Our target is a DUF4142 domain-containing protein from Dysgonomonas.

Here is its sequence: MNKFILFCISFTIIFASCKSGNDKDFSNISVLVDEAEVIINKYDNNVQSALDSKKYDYIKVVSQAAMDSSNVKINDLKNLILSPPTEELRISAIAYIKSLQKIINAQELYTTISDTTSTDTAKDLDANFRETVEHAKKMREAYATKLNTLTN

And here is the starting minibinder: MSLKELLKSILEMVEEEESEDDDDDDDDVKEELKEFKATLKFLLDIVEDDDDDDDEEILKAAKKLLADIMRLIFKRYIKRFKKDFFS

Folding the sequences together gives this model.
């Protein structure tokens, strides 16, 4: 009788411990993802401004800055101390930010457009950019779904 | 690829981009596409009328137009991407 009661108490304590650690871990991950999204939104504004002012080479500068800033967020995610239930969310968050970095690379490739660019190359640049955006949409949905599943 | 075929290929790209009509496009973008299309049709008419398939100045103009058109398409899609991700 005493051993059965002790078992139930231990079981309850284990559940309470795991639950307490997860909420902060989810928040620490989602804040870093949100900050990475701010970086990409600001980058897109800078690219649009460069295109409007015909400063096409400046796109390389803002692309490198966005890559460097988003790499900091990936490194911060890698360095988080997380409970085991949140590891899948960290992996999904990093994969999503890396998919945003592919968009940066695709947009930077437009600086290679010149008087020697063929129509086939032009079509490939456009298709590649659109593909990186569609891939990032899928990765964002995968991240958002995993976050929702783990927090509800 | 001959100059005529190059101009037709670029015109096709512009017409395909116009067919992707988006209610959220700026009037300026739509007007620029129309101007590019008109310019391409004008150059194509010259090449077809004069059989000027080796005109270096028209070739140079066509390649510059391609670069400018690609930059417009790029700008248009960035705005759509921003709307889909960050609005």
């Amino acid at each position: 009788m005493n051993k059965f009661i002790l078992f139930c108490i231990s079981f309850t304590i284990i559940f309470a411990s795991c639950k307490s650690g997860n909420d902060k871990d989810f928040s620490n991950i989602s804040v870093l993802v949100d900050e990475a999204e701010v970086i990409i939104n600001k980058y897109d504004n800078n690219v649009q401004s460069a295109l409007d002012s015909k400063k096409y080479d400046y796109i390389k500068v803002v692309s490198q800055a966005a890559m460097d800033s988003s790499n900091v967020k990936i490194n911060d995610l890698k360095n988080l101390i997380l409970s085991p239930p949140t590891e899948e969310l960290r992996i999904s968050a990093i994969a999503y930010i890396k998919s945003l970095q592919k968009i940066i690379n695709a947009q930077e490739l437009y600086t290679t457009i010149s008087d020697t660019t063929s129509t086939d190359t032009a079509k490939d640049l456009d298709a590649n950019f659109r593909e990186t955006v569609e891939h990032a949409k899928k990765m964002r949905e995968a991240y958002a779904t995993k976050l929702n599943t783990l927090t509800n | 690829m001959s100059l005529k075929e190059l101009l037709k290929s670029i015109l096709e790209m512009v017409e395909e981009e116009e067919s992707e009509d988006d209610d959220d496009d700026d009037d300026d973008v739509k007007e620029e596409l129309k101007e590019f299309k008109a310019t391409l049709k004008f150059l194509l008419d010259i090449v077809e009328d004069d059989d000027d398939d080796d005109d270096e100045e028209i070739l140079k103009a066509a390649k510059k137009l391609l670069a400018d058109i690609m930059r417009l398409i790029f700008k248009r899609y960035i705005k759509r991407f921003k709307k889909d991700f960050f609005s």

Every structure and change in binding that follows was predicted by computation, not measured.

We begin with F86N, in the binder's C-terminal loop, where the phenylalanine lay against the target's E37, I40 and N41. Predicted affinity fell sharply from our baseline, the starting design. The variant could not be placed reliably on the target, so we can only infer that a small polar amide was no substitute for a large hydrophobic group.

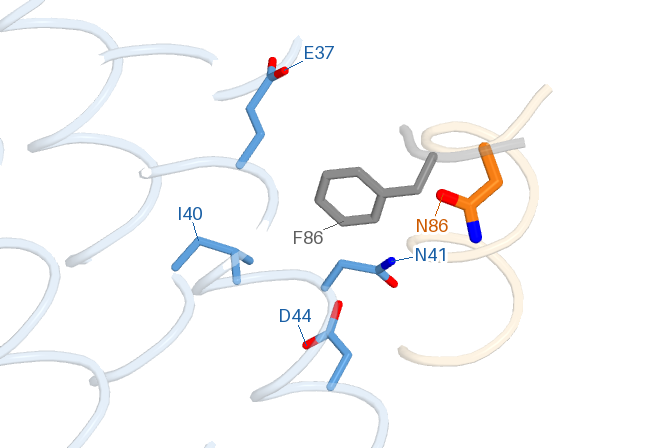
F86N, overlaid on the earlier pose, with the old side chain in gray, the new one in orange, and target residues E37, I40, N41 and D44 in blue. Throughout, dashed lines are the polar contacts of just the one model drawn; the text goes by what most predictions agree on, which may be fewer bonds.

K75I changed a lysine in the binder's third helix that touched the target's L51 and formed a salt bridge with D52. This edit was predicted to be very harmful. Isoleucine still reached L51, but the bridge was gone, and the binder's I78 lost contact with target residues D44 and V47. Positive charge near D52 probably mattered.

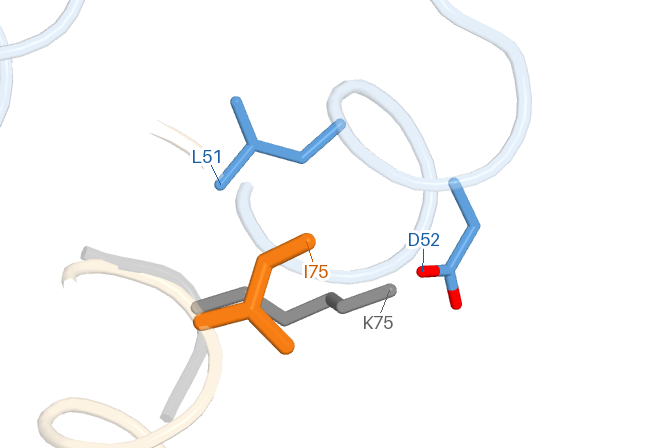
K75I beside the target's L51 and D52.

Earlier in that helix, A67I enlarged an alanine that only grazed the target's I113 and S114. Predicted affinity held steady, and the baseline stayed. Isoleucine did pack against both residues, but the binder's R71 lost its hydrogen bond to the I113 backbone, so gains and losses may have cancelled.

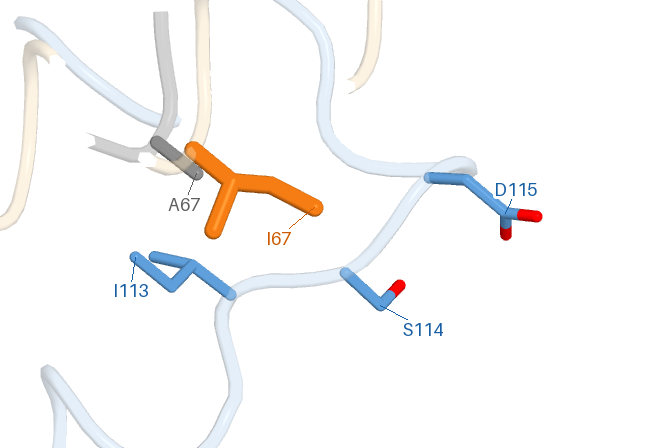
A67I with target residues I113, S114 and D115.

Now consider E20P, F74Q and D84R together. The binder's E20, in the first helix, paired with the target's R130, and its D84 with K137. Its F74 sat among the target's V47, L51, Q107, Y110 and F129. The combination was predicted to be harmful. Proline made no lasting contact, glutamine gave up V47 and F129 while bonding to the Q107 backbone, and arginine switched to the target's E134. Lost packing or a distorted helix could have been responsible.

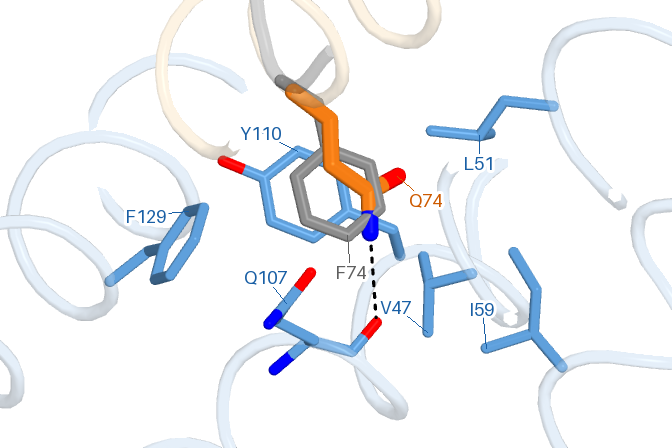
F74Q among target residues V47, L51, Q107, Y110 and F129.

I78A trimmed a third-helix isoleucine that contacted the target's D44, V47, Q48, Q107 and F129. Predicted affinity rose, and this design became the baseline. Alanine kept only F129, so the contacts alone did not explain the gain. Perhaps the branched side chain had crowded a partly polar patch, and a methyl group let the helix settle more comfortably.

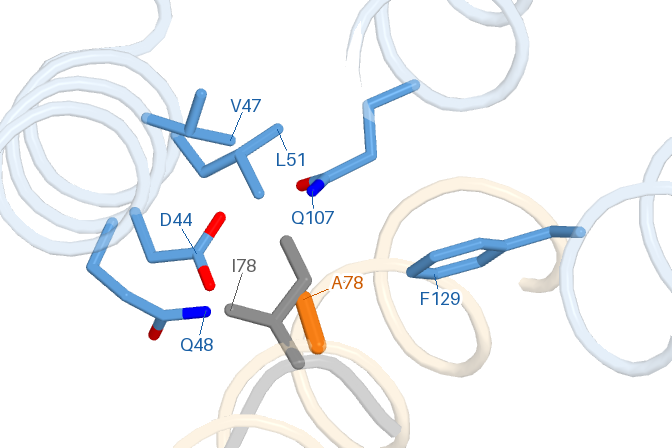
I78A with the target's D44, V47, Q48, Q107 and F129.

Next door, K79N replaced a lysine that just brushed the target's Q48. Predicted affinity fell. Asparagine brushed Q48 in much the same way, leaving no visible cause. It does favor helices less than lysine, and it removed a positive charge near an acidic part of the target; either might have contributed.

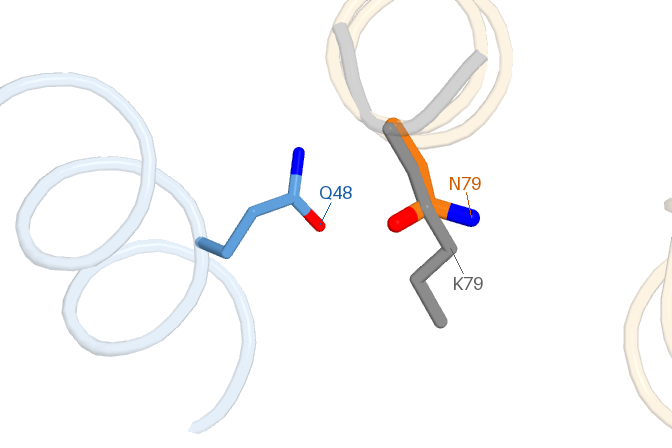
K79N next to the target's Q48.

With F86A we return to the binder's loop, and the ring resting on the target's E37, I40 and N41. The edit was predicted to be severely harmful. Alanine found no stable contact, which suggests that being nonpolar was not enough here: the side chain also needed the bulk to reach the target.

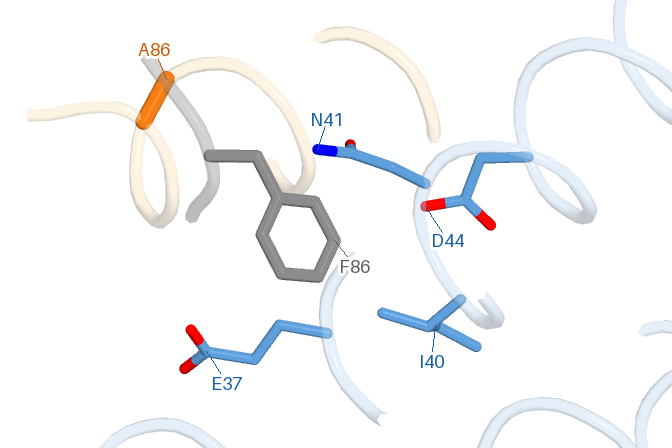
F86A facing target residues E37, I40, N41 and D44.

Another design combined F74Y, D84E and F85Y in the third helix. F74 occupied the patch around the target's L51, Y110 and F129, and D84 by now only skimmed its K137. F85 lay against the target's Y96, L100, A136, K137 and R140, with a backbone hydrogen bond to R140. Predicted affinity fell steeply. Y74 added hydrogen bonds and E84 bridged to K137, but Y85 retained only packing against K137 and R140. The new hydroxyls may have suited these hydrophobic sites poorly, though we cannot single out one edit.

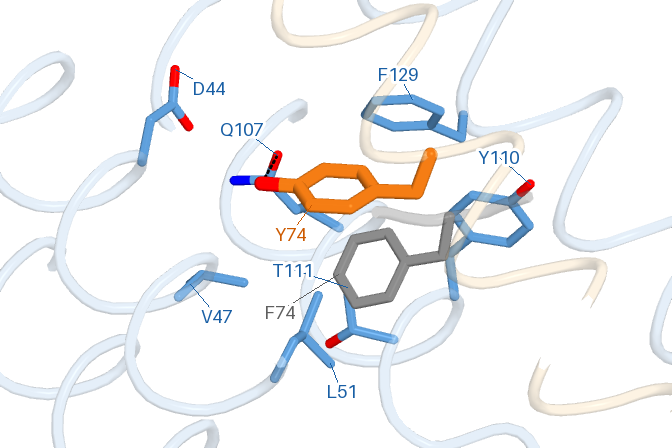
F74Y amid the target's V47, L51, Q107, Y110, T111 and F129.

K64S, K79L and F81R also came as a set. The two lysines lightly touched the target's D115 and Q48, respectively, while F81 packed against its D44, I103 and V133. These edits were predicted to be very harmful, and no dependable binding arrangement emerged. Pushing a charged arginine toward I103 and V133 is a plausible cause, but it was not tested alone.

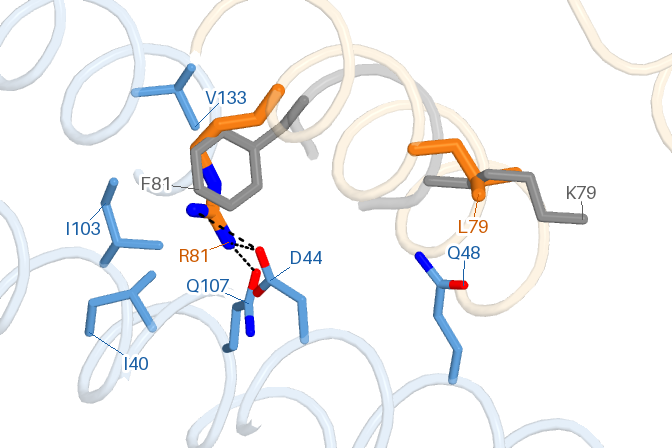
F81R and K79L with target residues I40, D44, Q48, I103 and V133.

What about E20P by itself? In the baseline, this glutamate still formed its salt bridge with the target's R130. Predicted affinity fell a long way. Proline had no persistent target contact, but the missing bridge need not have been the cause. Proline lacks the backbone hydrogen that a helix relies on, and it may have disturbed the binder's own structure.

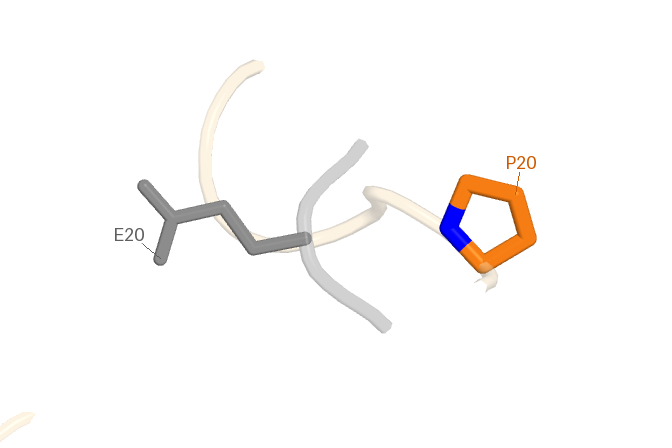
E20P, with the old binder overlaid on the new pose and no target residue near enough to draw.

Then came R71L, Y77S and K79F. The binder's R71 touched the target's Y56 and I113 and bonded to the I113 backbone. Its Y77 covered the target's F129, R130 and V133, and its K79 grazed Q48. The set was predicted to be strongly harmful. Leucine kept only Y56, serine kept F129 and bonded to the target's D126, and phenylalanine gained nothing. Shrinking two well-engaged side chains probably cost more than a new hydrogen bond could repay.

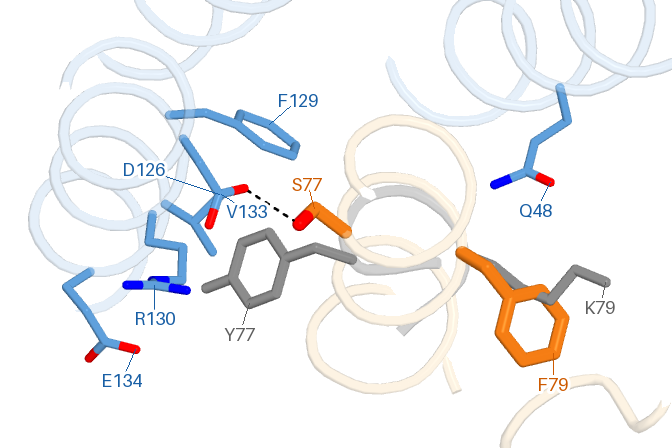
Y77S and K79F near the target's Q48, D126, F129, R130 and V133.

E17Y, K63N and L66T spanned the first and third helices. The original residues met the target through a salt bridge to R130, packing against D115 and packing against T119, respectively. Predicted affinity fell heavily. The complex was too uncertain to read contacts from, although asparagine and threonine, both modest helix formers, might have weakened the third helix.

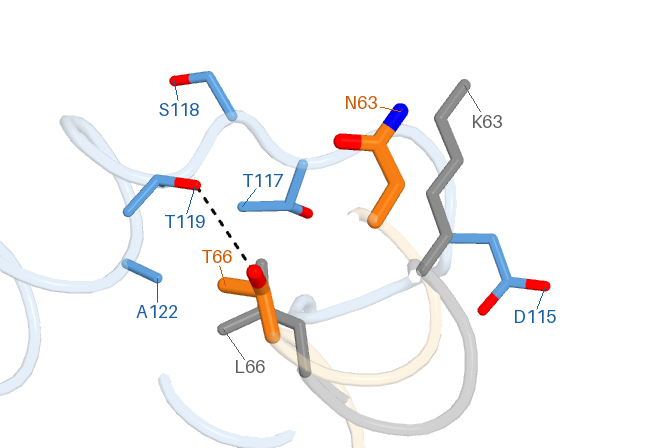
L66T and K63N alongside target residues D115, T117, S118, T119 and A122.

Now take R71W, K79R and K82S. On the target, R71 reached Y56 and I113, K79 hardly met Q48, and K82 hydrogen-bonded to N45. The trio was predicted to be helpful, and it joined I78A in the baseline. Tryptophan lost arginine's bond to the I113 backbone but spread across the target's L51, Y56, I59, Y110, T111 and I113. R79 formed a salt bridge with the target's D52, and S82 a hydrogen bond with its D44. A broad ring seems well matched to that largely hydrophobic patch, but the polar contacts could share the credit.

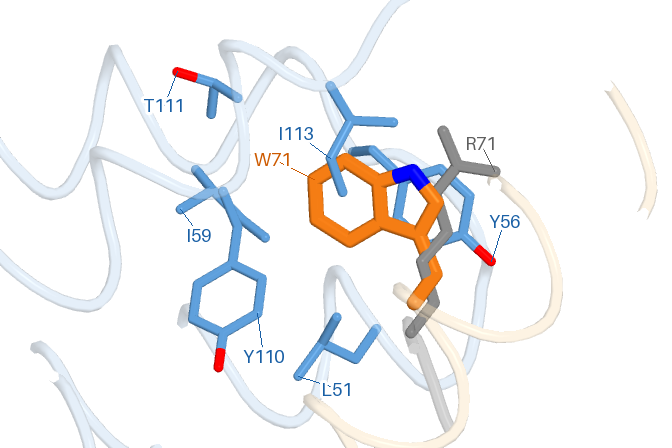
R71W among the target's L51, Y56, I59, Y110, T111 and I113.

E20M revisited the first-helix glutamate paired with the target's R130. It was predicted to be harmless, though it offered no gain and was not kept. Methionine scarcely reached R130, and the binder's Y77 lost a hydrogen bond to that arginine. The bridge therefore looked dispensable in this baseline. Because methionine sits well in helices, this supports the idea that proline's problem lay in the backbone.

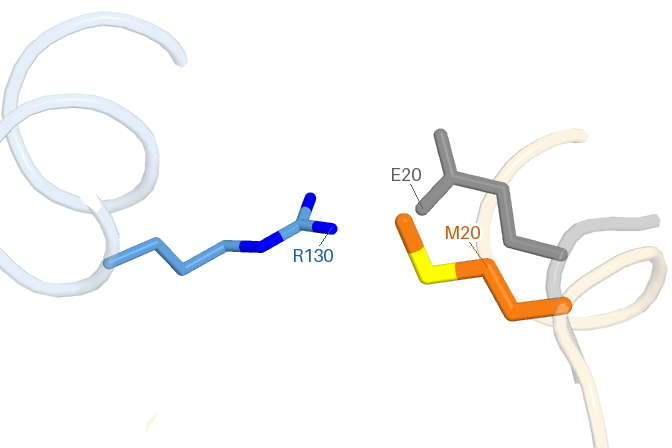
E20M beside the target's R130.

I73M, F74M and F85Q all fell in the third helix. I73 skimmed the target's D126, F74 contacted its L51, Q107, Y110 and F129, and F85 rested on its A136, K137 and R140. Predicted affinity was essentially unchanged, so the baseline stood. M73 packed against D126, and M74 preserved the ring's partners while adding the target's V47, but Q85 nearly lost touch. The flexible, hydrophobic methionines may have offset a loss at position 85.

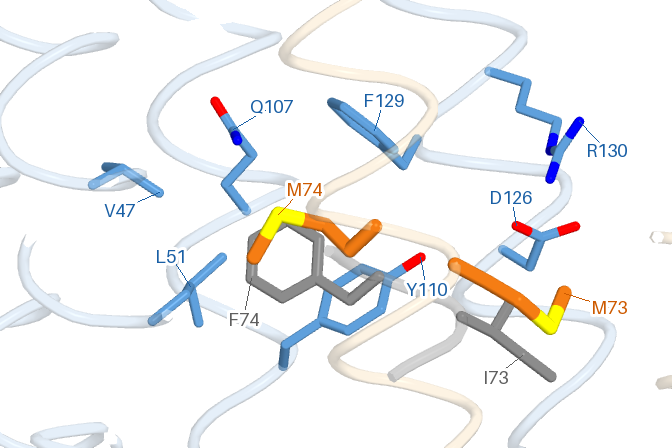
F74M and I73M with target residues V47, L51, Q107, Y110, D126 and F129.

In the first helix, S9A removed the hydroxyl of a serine that hydrogen-bonded to the target's T119. The edit was predicted to be harmless but was not carried forward. Alanine packed against T119 instead. The bond was probably worth little, as is common where water can satisfy the same groups.

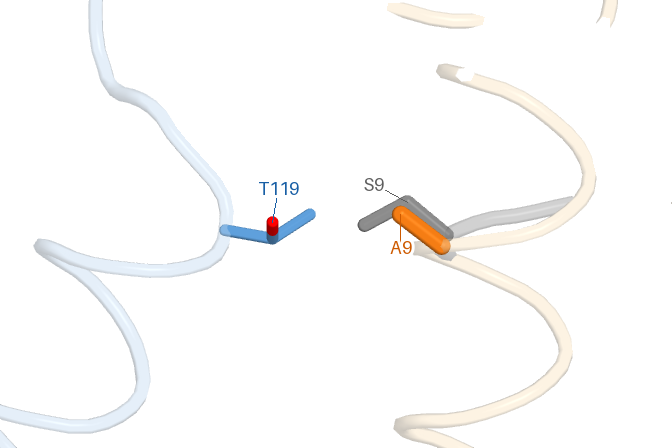
S9A next to the target's T119.

M70S shortened a third-helix methionine that lay against the target's I113, T117 and A122. Predicted affinity rose, giving us a new baseline. Serine made only glancing contact with the target's Y110, I113 and A122, so no added interaction accounted for the result. One possibility is that a smaller residue eased crowding beside the binder's bulky W71.

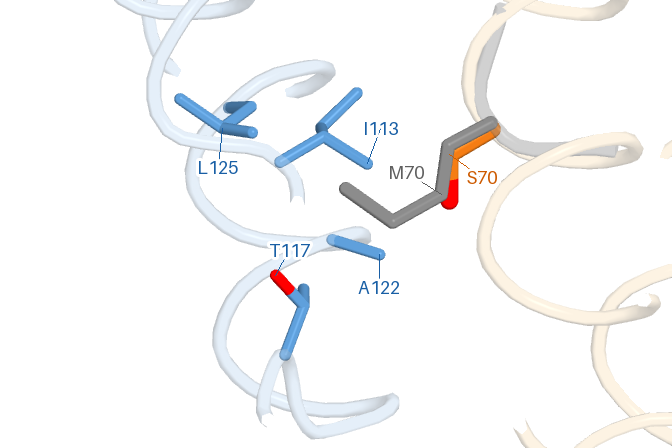
M70S with the target's I113, T117, A122 and L125.

Back in the loop, F86L replaced the ring that now touched the target's I40, N41 and D44. Predicted affinity hardly moved, and the baseline kept phenylalanine. Leucine held on to N41 and D44, although the binder's D84 lost its bridge to the target's K137. Set beside asparagine and alanine, which were tried on earlier baselines, leucine suggests that hydrophobic bulk mattered more than aromaticity.

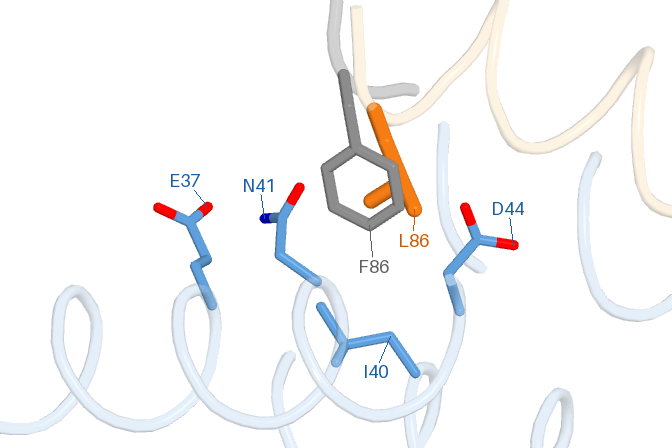
F86L facing the target's E37, I40, N41 and D44.

L6F enlarged a first-helix leucine that had no regular contact with the target. It was predicted to be harmless, and was not adopted. Phenylalanine only just reached the target's T119, so this position was probably too peripheral to contribute much.

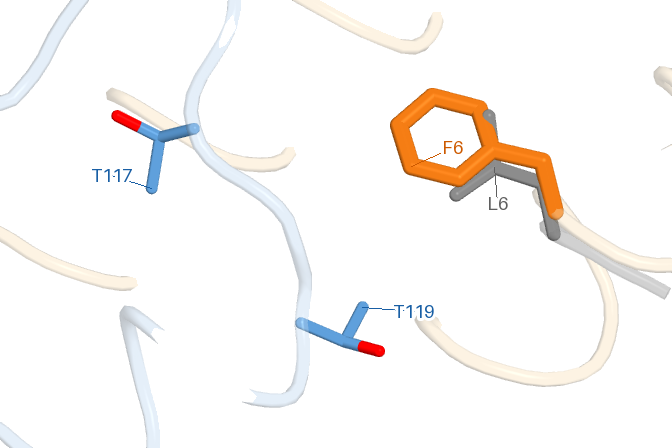
L6F near target residues T117 and T119.

The best design, then, carried M70S, R71W, I78A, K79R and K82S. Its predicted affinity was far above that of the starting binder, and its interface was modelled with confidence.

Here is its sequence: MSLKELLKSILEMVEEEESEDDDDDDDDVKEELKEFKATLKFLLDIVEDDDDDDDEEILKAAKKLLADISWLIFKRYARRFSKDFFS

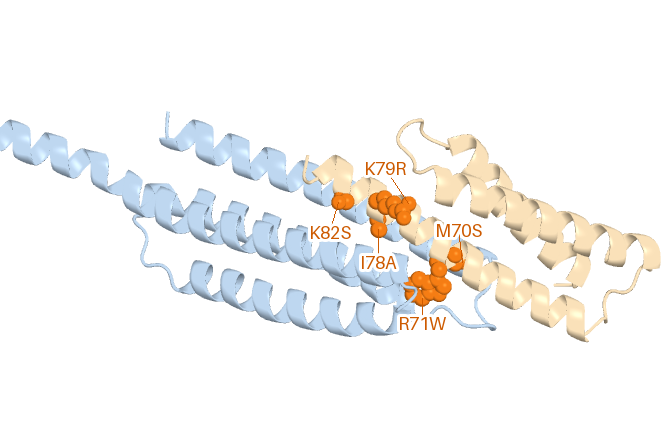
The whole final complex, with the target in pale blue, the binder in pale orange, and side chains that differ from the start as orange spheres.

So what does this target want? The predictions favor an interface carried by the binder's third helix and the loop after it. They favor tryptophan at 71 against the target's Y56, I59 and Y110, a hydrophobic residue such as phenylalanine or methionine at 74 against its L51 and F129, and phenylalanine or leucine at 86. The best design also kept aromatic rings at 77, 81 and 85, although these positions, like 71 and 74, were only edited in combinations, and one combination tolerated losing the ring at 85.

Around those large side chains, the predictions favor small ones, serine at 70 and alanine at 78, along with positive charge at 75 and 79 near the target's D52, and possibly serine at 82 facing its D44. They argue against proline at binder position 20, a small residue at 86 and the removal of either positive charge, and more tentatively against charged or polar groups at 74 and 81.